Sequence changes in a minibinder against a Leptolyngbyales PEP-CTERM protein

The target was a PEP-CTERM protein-sorting domain-containing protein from Leptolyngbyales.

Target sequence: MTAFGLGASTSCIGAFEGNDAQGNGTGALFNQLSTGVFNGLTNWEFVGKSDEGAFNAPGGSSGTWNIATSINSPFVLSLKAANSWSAYFFENADALAVFGGTWETDGVSTNKRGIAQDLSHATIYRAIVDAPPPKSVPEPGMAAALGVFAVGALGRLKQKRLG

Starting binder sequence: MWIVRFRKTPEARRFMRRMKADIDELKRKHGKRVSEDIYPILFNFERNEIRLANDNFARALAKAVREKFGVLEVRKVD

Folding the sequences together gives this model.
Amino acid sequence: MTAFGLGASTSCIGAFEGNDAQGNGTGALFNQLSTGVFNGLTNWEFVGKSDEGAFNAPGGSSGTWNIATSINSPFVLSLKAANSWSAYFFENADALAVFGGTWETDGVSTNKRGIAQDLSHATIYRAIVDAPPPKSVPEPGMAAALGVFAVGALGRLKQKRLG
Amino acid sequence: MWIVRFRKTPEARRFMRRMKADIDELKRKHGKRVSEDIYPILFNFERNEIRLANDNFARALAKAVREKFGVLEVRKVD
Repeated sequence: MTAFGLGASTSCIGAFEGNDAQGNGTGALFNQLSTGVFNGLTNWEFVGKSDEGAFNAPGGSSGTWNIATSINSPFVLSLKAANSWSAYFFENADALAVFGGTWETDGVSTNKRGIAQDLSHATIYRAIVDAPPPKSVPEPGMAAALGVFAVGALGRLKQKRLG
Repeated sequence: MWIVRFRKTPEARRFMRRMKADIDELKRKHGKRVSEDIYPILFNFERNEIRLANDNFARALAKAVREKFGVLEVRKVD
């Protein structure tokens, strides 16, 4: 899998049997993401599924995907084909505006002859990058045994911007 | 058919090269198994432009790159 401007996915998990996500963002993939399987990130926002209108990933065994609202954080693209799914992590360390990429179901589901099965849907979660506490917020003296470094944000580059 | 034309900068050209490379590799690996209904996607490096048939893809591309690289032109042509 690729994201335009980033290239290939950073890492992946799968293939797993069953469904990756429900329409409300609960399910096996969210449970896996919550464990920190990708770079220790445990706080994720469900973006949605391609067959429910959240973004475009037309059918077949390979193609492109695109999303109207760019993703500026680490994110996961999950692909489901037949009764299997795999999830592909994009670190996006430079916080580029990702609008789309390529996908294939090779490594998700193949038949007995090794022919990749058609995509049923794709799913996106993005890492929730905390807005840092207001930088003028003091913190520590009193309450904060935990500073901004207690948040599970990935990559310093992604956390430099308010906005 | 949409045209998205970029400012002629090293950064925009590198983005176009990477995007084209990813698409070319997809086509090389899968051939006719690529879902052709969602593109053609055509690159013109002399004019620093990308031509796209898909409306949603073109709008998504244009929105994403405008903040980063500056877009000189976005228009629909027949």

All structures and all effects of sequence changes described here were computed predictions, not measurements.

Design 1 applied p.Met19Ala/p.Asp22Trp/p.Arg33His/p.Ile38Gln to the starting binder, and predicted affinity fell sharply. No reliable pose emerged. In the binder's first helix, Met19 had rested against target Phe4 and Phe99, and Asp22 against target Thr2 and Phe4. In the binder's loop, the Arg33 backbone had hydrogen-bonded to target Ser62, while Ile38 met target Thr64. Lost hydrophobic cover at 19 or crowding at 22 could have contributed, but the swaps could not be separated.

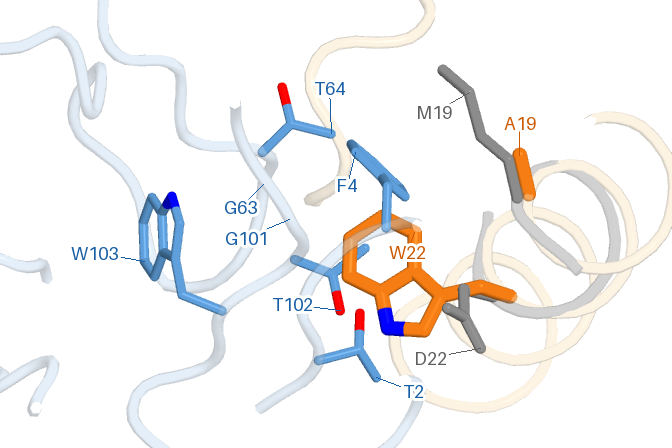
Binder p.Asp22Trp and p.Met19Ala laid onto the earlier pose near target Thr2, Phe4 and Thr102, with old side chains gray, new ones orange and target residues blue. Throughout, dashed lines are the polar contacts of just the one model drawn; the text follows the consensus of the predictions, so the two can differ.

Design 2, also built on the start, carried p.Ile23Asp/p.Lys29Asp/p.Ile38Val/p.Ala64Val. Predicted affinity dropped steeply, and the binder could not be placed with confidence. Ile23 had lain against target Phe4, Lys29 had formed a salt bridge with target Glu104, and Ala64, in the second helix, had touched target Phe99. Putting one carboxylate beside an aromatic ring and another beside a glutamate seemed likelier to be costly than either valine.

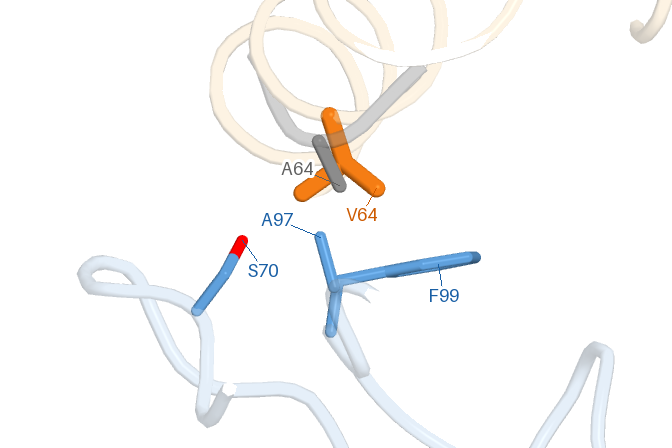
Binder p.Ala64Val laid onto the earlier pose beside target Ser70, Ala97 and Phe99.

With p.Phe57Leu alone, design 3 raised predicted affinity. In the second helix, Phe57 had reached target Phe4, Thr64 and Phe99, whereas leucine kept Phe99 and met Asn66. Binder Lys68 gained a hydrogen bond to the backbone of target Ala95, and Met19 lost contact with target Phe99. The smaller hydrophobic side chain may have let this helix settle differently. This became the running best.

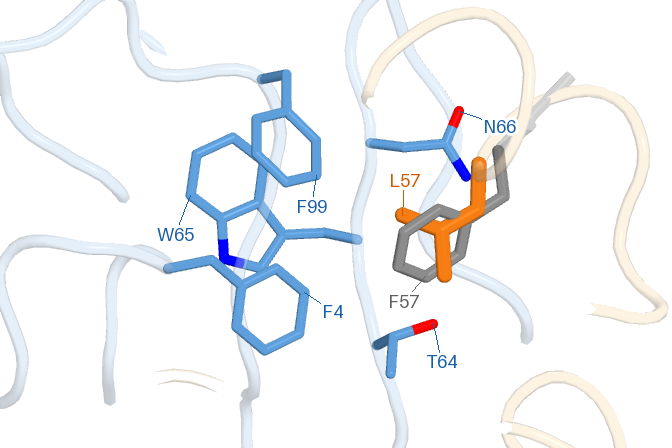
Binder p.Phe57Leu with target Phe4, Thr64, Asn66 and Phe99.

Design 4 added p.Asp22Asn/p.Leu26Phe to the first helix, and predicted affinity fell far below the running best. Asn22 kept target Phe4 but lost Thr2. Phe26 met the same target residues as leucine had, Ser62, Gly63 and Thr102. Although binder Met19 regained target Phe99, Phe15 left target Phe4, and the hydrogen bonds from Ser35 to target Ser62 and from Lys68 to target Ala95 disappeared. A bulky ring may have propped the binder away from the target's strands, though Asn22 could also have been responsible.

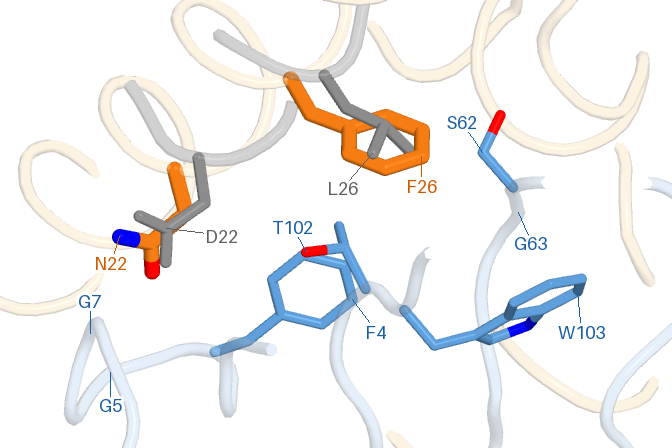
Binder p.Leu26Phe and p.Asp22Asn with target Phe4, Ser62, Gly63 and Thr102.

In design 5, the single swap p.Leu61Phe lowered predicted affinity. Both side chains at this second-helix position leaned on target Phe99, and binder Met19 recovered its contact with that ring. These contacts did not explain why the swap fared worse in the Leu57 background.

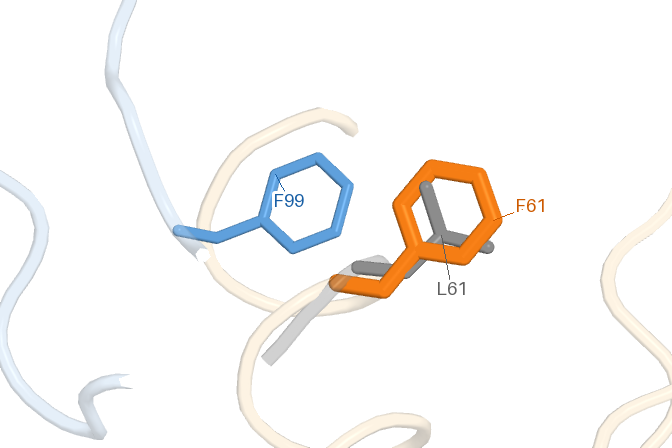
Binder p.Leu61Phe beside target Phe99.

Design 6 combined p.Arg18Leu/p.Met19Ile/p.Leu26Met/p.Arg33Phe. The fall in predicted affinity was large, with no dependable pose. Arg18 had hydrogen-bonded to the backbone of target Gly5, which a leucine side chain cannot do. Met19 had covered target Phe4, Leu26 had sat over target Ser62, Gly63 and Thr102, and Arg33 had only grazed target Ser61, Ser62 and Ile115. No single swap could be blamed.

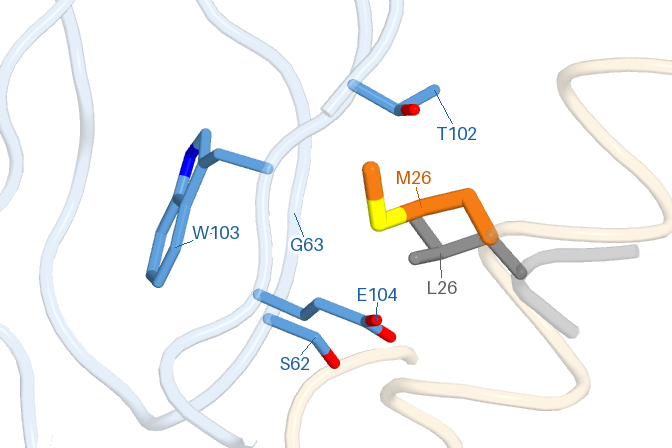
Binder p.Leu26Met laid onto the earlier pose near target Ser62, Gly63 and Thr102.

Design 7 introduced p.Ile3Val/p.Leu57Phe/p.Leu61Phe/p.Ala64Phe, and predicted affinity rose. The restored Phe57 again met target Phe4, Thr64 and Phe99. Phe61 lay against target Phe99, and Phe64 extended alanine's contact with that ring to target Ala97. Position 3, in the binder's first strand, stayed clear of the target. Binder Met19 regained target Phe99, Ala60 shifted from Phe99 to target Asn66, and binder Asn56 hydrogen-bonded to the target's own Asn56, while Lys68 lost its bond to target Ala95.

Phe57 had been bettered by leucine in design 3, and Phe61 had been unfavorable in design 5, so their value apparently depended on their neighbors. An aromatic cluster around target Phe99 was a plausible explanation, though no swap was isolated. All four were carried forward in the new running best.

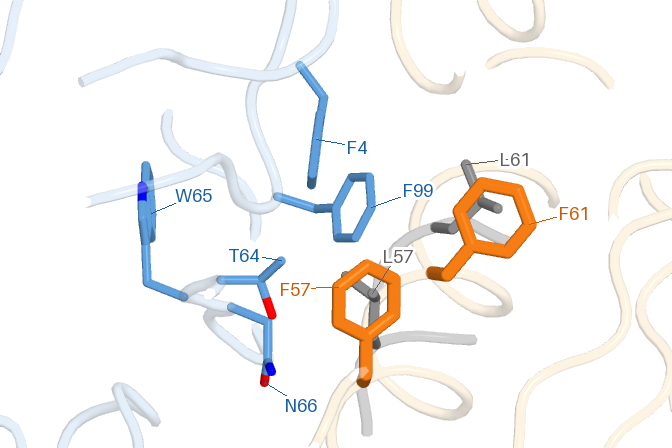
Binder p.Leu57Phe and p.Leu61Phe with target Phe4, Thr64, Asn66 and Phe99.

Design 8 made the loop swap p.Ile38Leu, which left predicted affinity essentially unchanged. Leucine touched target Thr64 just as isoleucine had, suggesting that the branching of this side chain mattered little. Design 7 remained the running best.

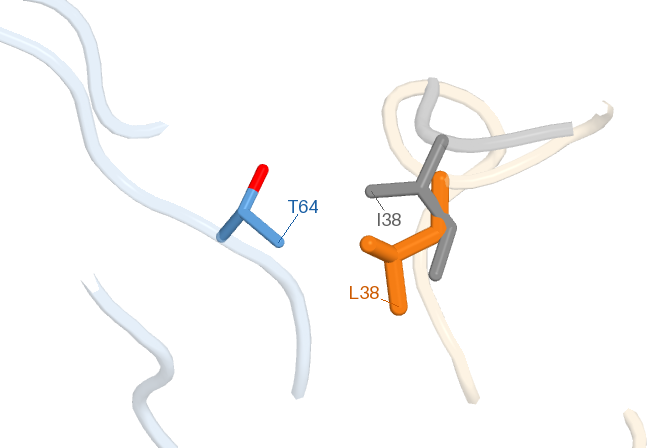
Binder p.Ile38Leu beside target Thr64, with the old binder laid onto the new pose.

The swap in design 9 was p.Ala60Glu, and predicted affinity fell a long way. Alanine, on the second helix, had touched target Asn66, and glutamate reached further to Ile67 and Ala68. Binder Arg18 came against target Gly5, while Met19 lost target Phe99. The extra reach probably pressed a charge against an uncharged surface, shedding water without a salt bridge to compensate.

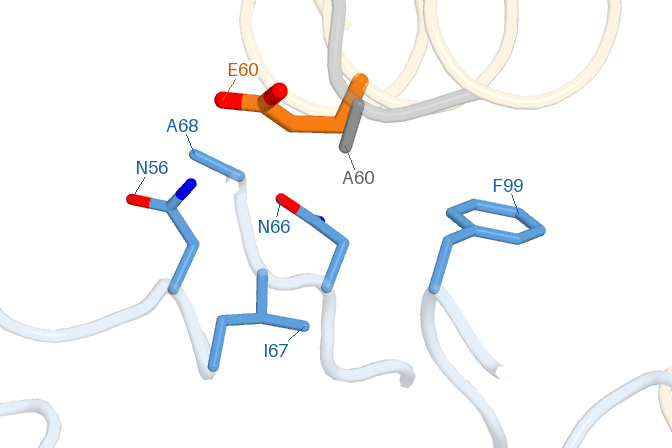
Binder p.Ala60Glu with target Asn66, Ile67 and Ala68.

Design 10 paired p.Ile38Ala/p.Leu72Glu and increased predicted affinity. Alanine only brushed target Thr64, where isoleucine had made fuller contact. Position 72, in the binder's fourth strand, had no lasting contact with the target before or after. The contacts did not account for the gain, although a large side chain at 38 was evidently dispensable. Both swaps entered the running best.

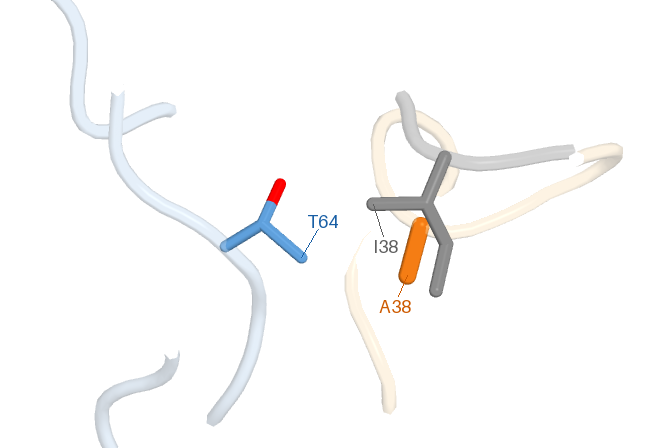
Binder p.Ile38Ala beside target Thr64.

Design 11 carried p.Ala60Asn, and predicted affinity held about level. Asparagine turned alanine's contact with target Asn66 into a hydrogen bond and also reached target Ile67 and Ala68. Since glutamate had met the same residues and fared much worse, its charge or greater length was the likely problem. The neutral amide's bond perhaps only repaid the cost of burying it, and Ala60 was kept.

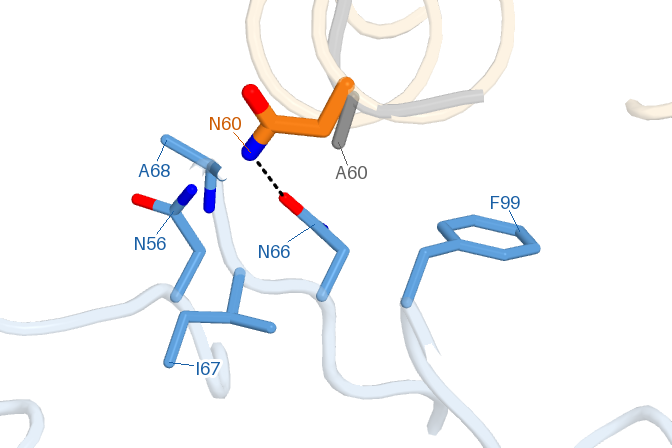
Binder p.Ala60Asn with target Asn66, Ile67 and Ala68.

In design 12, p.Asp22Phe/p.Ser35Gly sent predicted affinity sharply down and left the pose uncertain. Asp22 had fitted against target Thr2 and Phe4, and Ser35 had made a backbone-to-backbone hydrogen bond with target Ser62. Glycine can make that bond too, but may have loosened the loop. Alternatively, a ring at 22 may have been too bulky, as suspected for tryptophan in design 1.

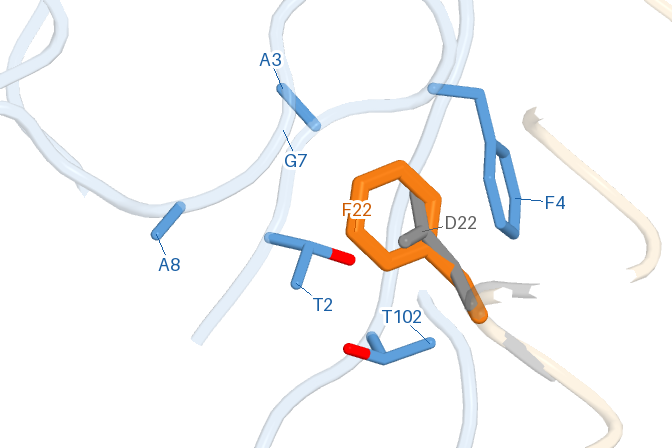
Binder p.Asp22Phe laid onto the earlier pose near target Thr2, Ala3 and Phe4.

Design 13 contained p.Leu26Ile/p.Asn56Gln/p.Phe61Tyr/p.Lys68Ala. Predicted affinity was much lower, and no convincing complex formed. Leu26 had covered target Gly63 and Thr102, binder Asn56 had bonded to target Asn56, and Phe61 had adjoined target Phe99. Lys68 had merely skimmed target Leu96. Altered branching at 26, a longer amide at 56 or a hydroxyl in the aromatic cluster could each have disturbed a close fit.

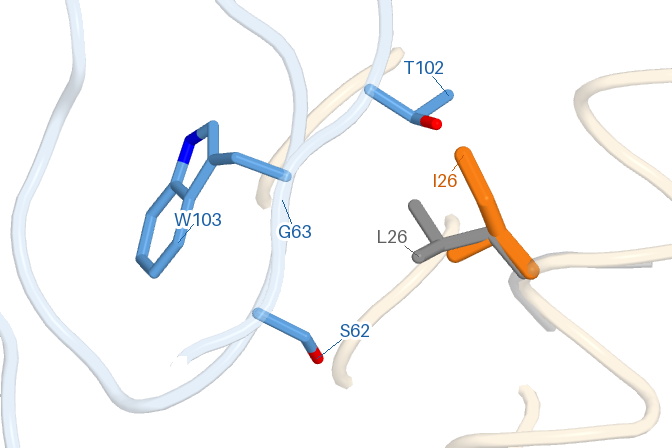
Binder p.Leu26Ile laid onto the earlier pose near target Ser62, Gly63 and Thr102.

For design 14, the swaps were p.His30Leu/p.Val34Ser/p.Ser35Gln/p.Ala60Leu, and predicted affinity fell heavily. His30, in the first helix, had touched target Ser62 and hydrogen-bonded to Glu104, but leucine held neither. Gln35 lost the backbone bond to target Ser62, as did the unchanged Arg33, and position 34 remained marginal. Leu60 added target Ala68 to its Asn66 contact, while binder Phe15 and Met19 came away from target Phe99. The pattern suggested that the polar attachment around target Ser62 had come undone, though bulk at 60 may also have contributed.

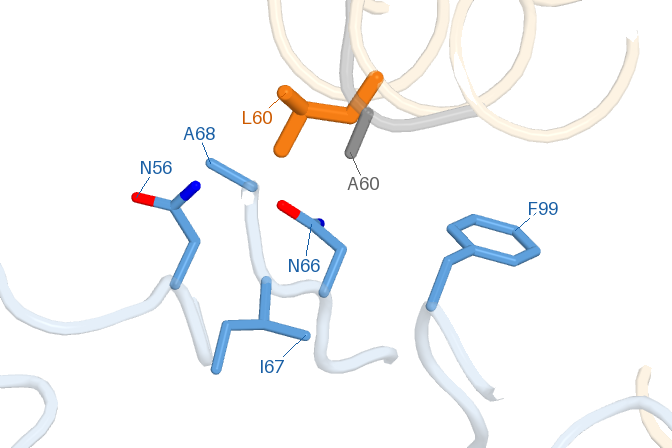
Binder p.Ala60Leu with target Asn66, Ile67 and Ala68.

Design 15 changed one residue, p.Leu26Glu, and predicted affinity declined. Glutamate kept target Thr102 and hydrogen-bonded to Ser62, but gave up Gly63 and placed its negative charge near target Glu104. Binder Asp22 lost target Thr2, Lys29 no longer lay closely against target Glu104, and Arg33 lost its backbone bond to target Ser62. Repulsion and the loss of leucine's nonpolar fit probably outweighed the new bond.

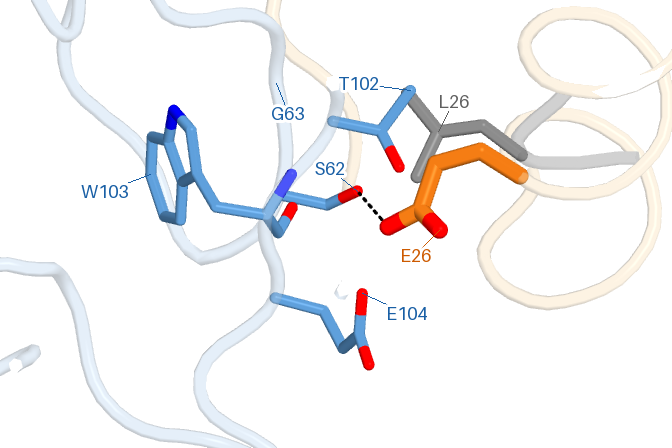
Binder p.Leu26Glu with target Ser62, Thr102 and Glu104.

Design 16 brought together p.Leu26Val/p.Lys29Tyr/p.Arg33Glu/p.Ser35Glu, and predicted affinity went down. The shorter Val26 reached target Thr102 but not Gly63. Tyr29 lay against target Glu104 and Asp106 without lysine's salt bridge. Both loop glutamates were disengaged, ending the hydrogen bonds to target Ser61 and Ser62. Binder Asp37 also left target Pro58, and Ala60 left target Asn66. Making the binder more negative near an acidic patch was a possible cause.

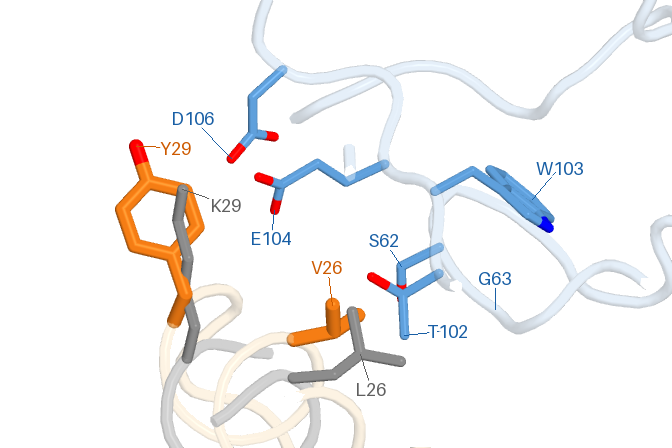
Binder p.Leu26Val and p.Lys29Tyr with target Gly63, Thr102, Glu104 and Asp106.

With p.Asp22Phe/p.Ile23Trp/p.Ser35Asn/p.Phe61Met, design 17 showed a large drop in predicted affinity and had no trustworthy pose. Asp22 and Ile23 had both bordered target Phe4, where two large rings may not have fitted. The other swaps altered the loop residue bonded to target Ser62 and removed a ring beside target Phe99, so the cause stayed unresolved.

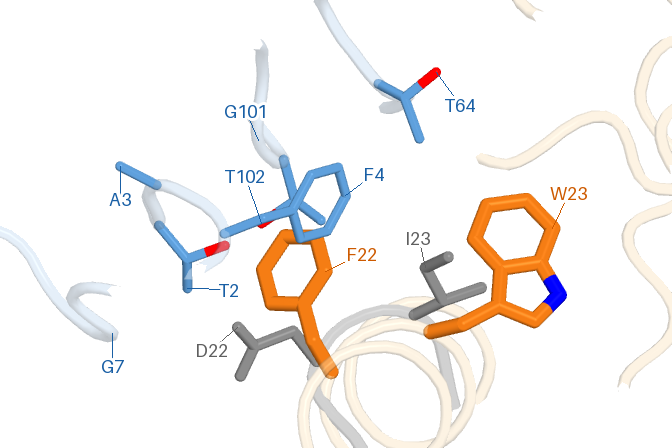
Binder p.Asp22Phe and p.Ile23Trp laid onto the earlier pose near target Thr2, Phe4 and Thr64.

Design 18 carried p.Leu26Phe/p.Phe57Ser. Predicted affinity fell steeply, and the binder's placement was unreliable. Phe57 had spanned target Phe4, Thr64, Asn66 and Phe99, and a small polar serine would be expected to leave a gap where phenylalanine and leucine had both served. A ring replacing Leu26 over target Gly63 and Thr102 had also been part of the large fall in design 4, so either swap may have mattered.

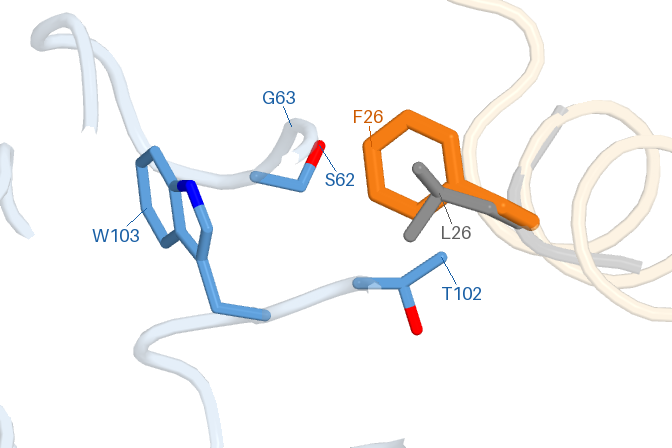
Binder p.Leu26Phe laid onto the earlier pose near target Ser62, Gly63 and Thr102.

Design 10 was the best overall, with a confidently modelled interface and a predicted affinity far above that of the start. Its net changes were p.Ile3Val/p.Ile38Ala/p.Leu61Phe/p.Ala64Phe/p.Leu72Glu.

Final binder sequence: MWVVRFRKTPEARRFMRRMKADIDELKRKHGKRVSEDAYPILFNFERNEIRLANDNFARAFAKFVREKFGVEEVRKVD

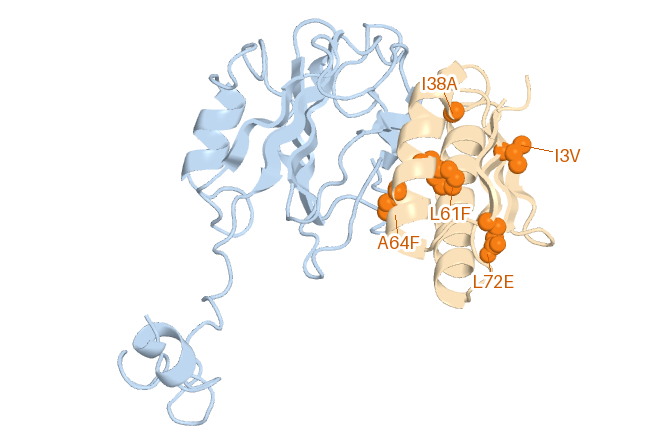
The whole final complex, with the target pale blue, the binder pale orange and side chains that differ from the start as orange spheres.

The predictions favored hydrophobic cover for the target's loop residues Phe4 and Phe99. Binder Phe15, Met19 and Ile23 supplied it from the first helix, and Phe57, Phe61 and Phe64 from the second. Leucine also served at 57, and Phe61 was favored only in combination with other swaps. Over target Gly63 and Thr102 the predictions preferred Leu26, since every design that replaced it fared worse, although only glutamate was tested alone.

Around these nonpolar contacts, the predictions favored keeping polar partners: binder Lys29 and His30 for target Glu104, Arg33 and Ser35 for target Ser61 and Ser62, and Asn56 for target Asn56. The final model also had binder Lys63 bonded to the backbone of target Ala68. Alanine sufficed at 38, and a small neutral residue, alanine or asparagine, suited 60.

The clearest things to avoid were glutamates at binder positions 26 and 60. On the weaker evidence of combined swaps, the predictions also disfavored large rings at 22, 23 and 26, a small polar residue at 57, and changes that released the binder's loop from target Ser62.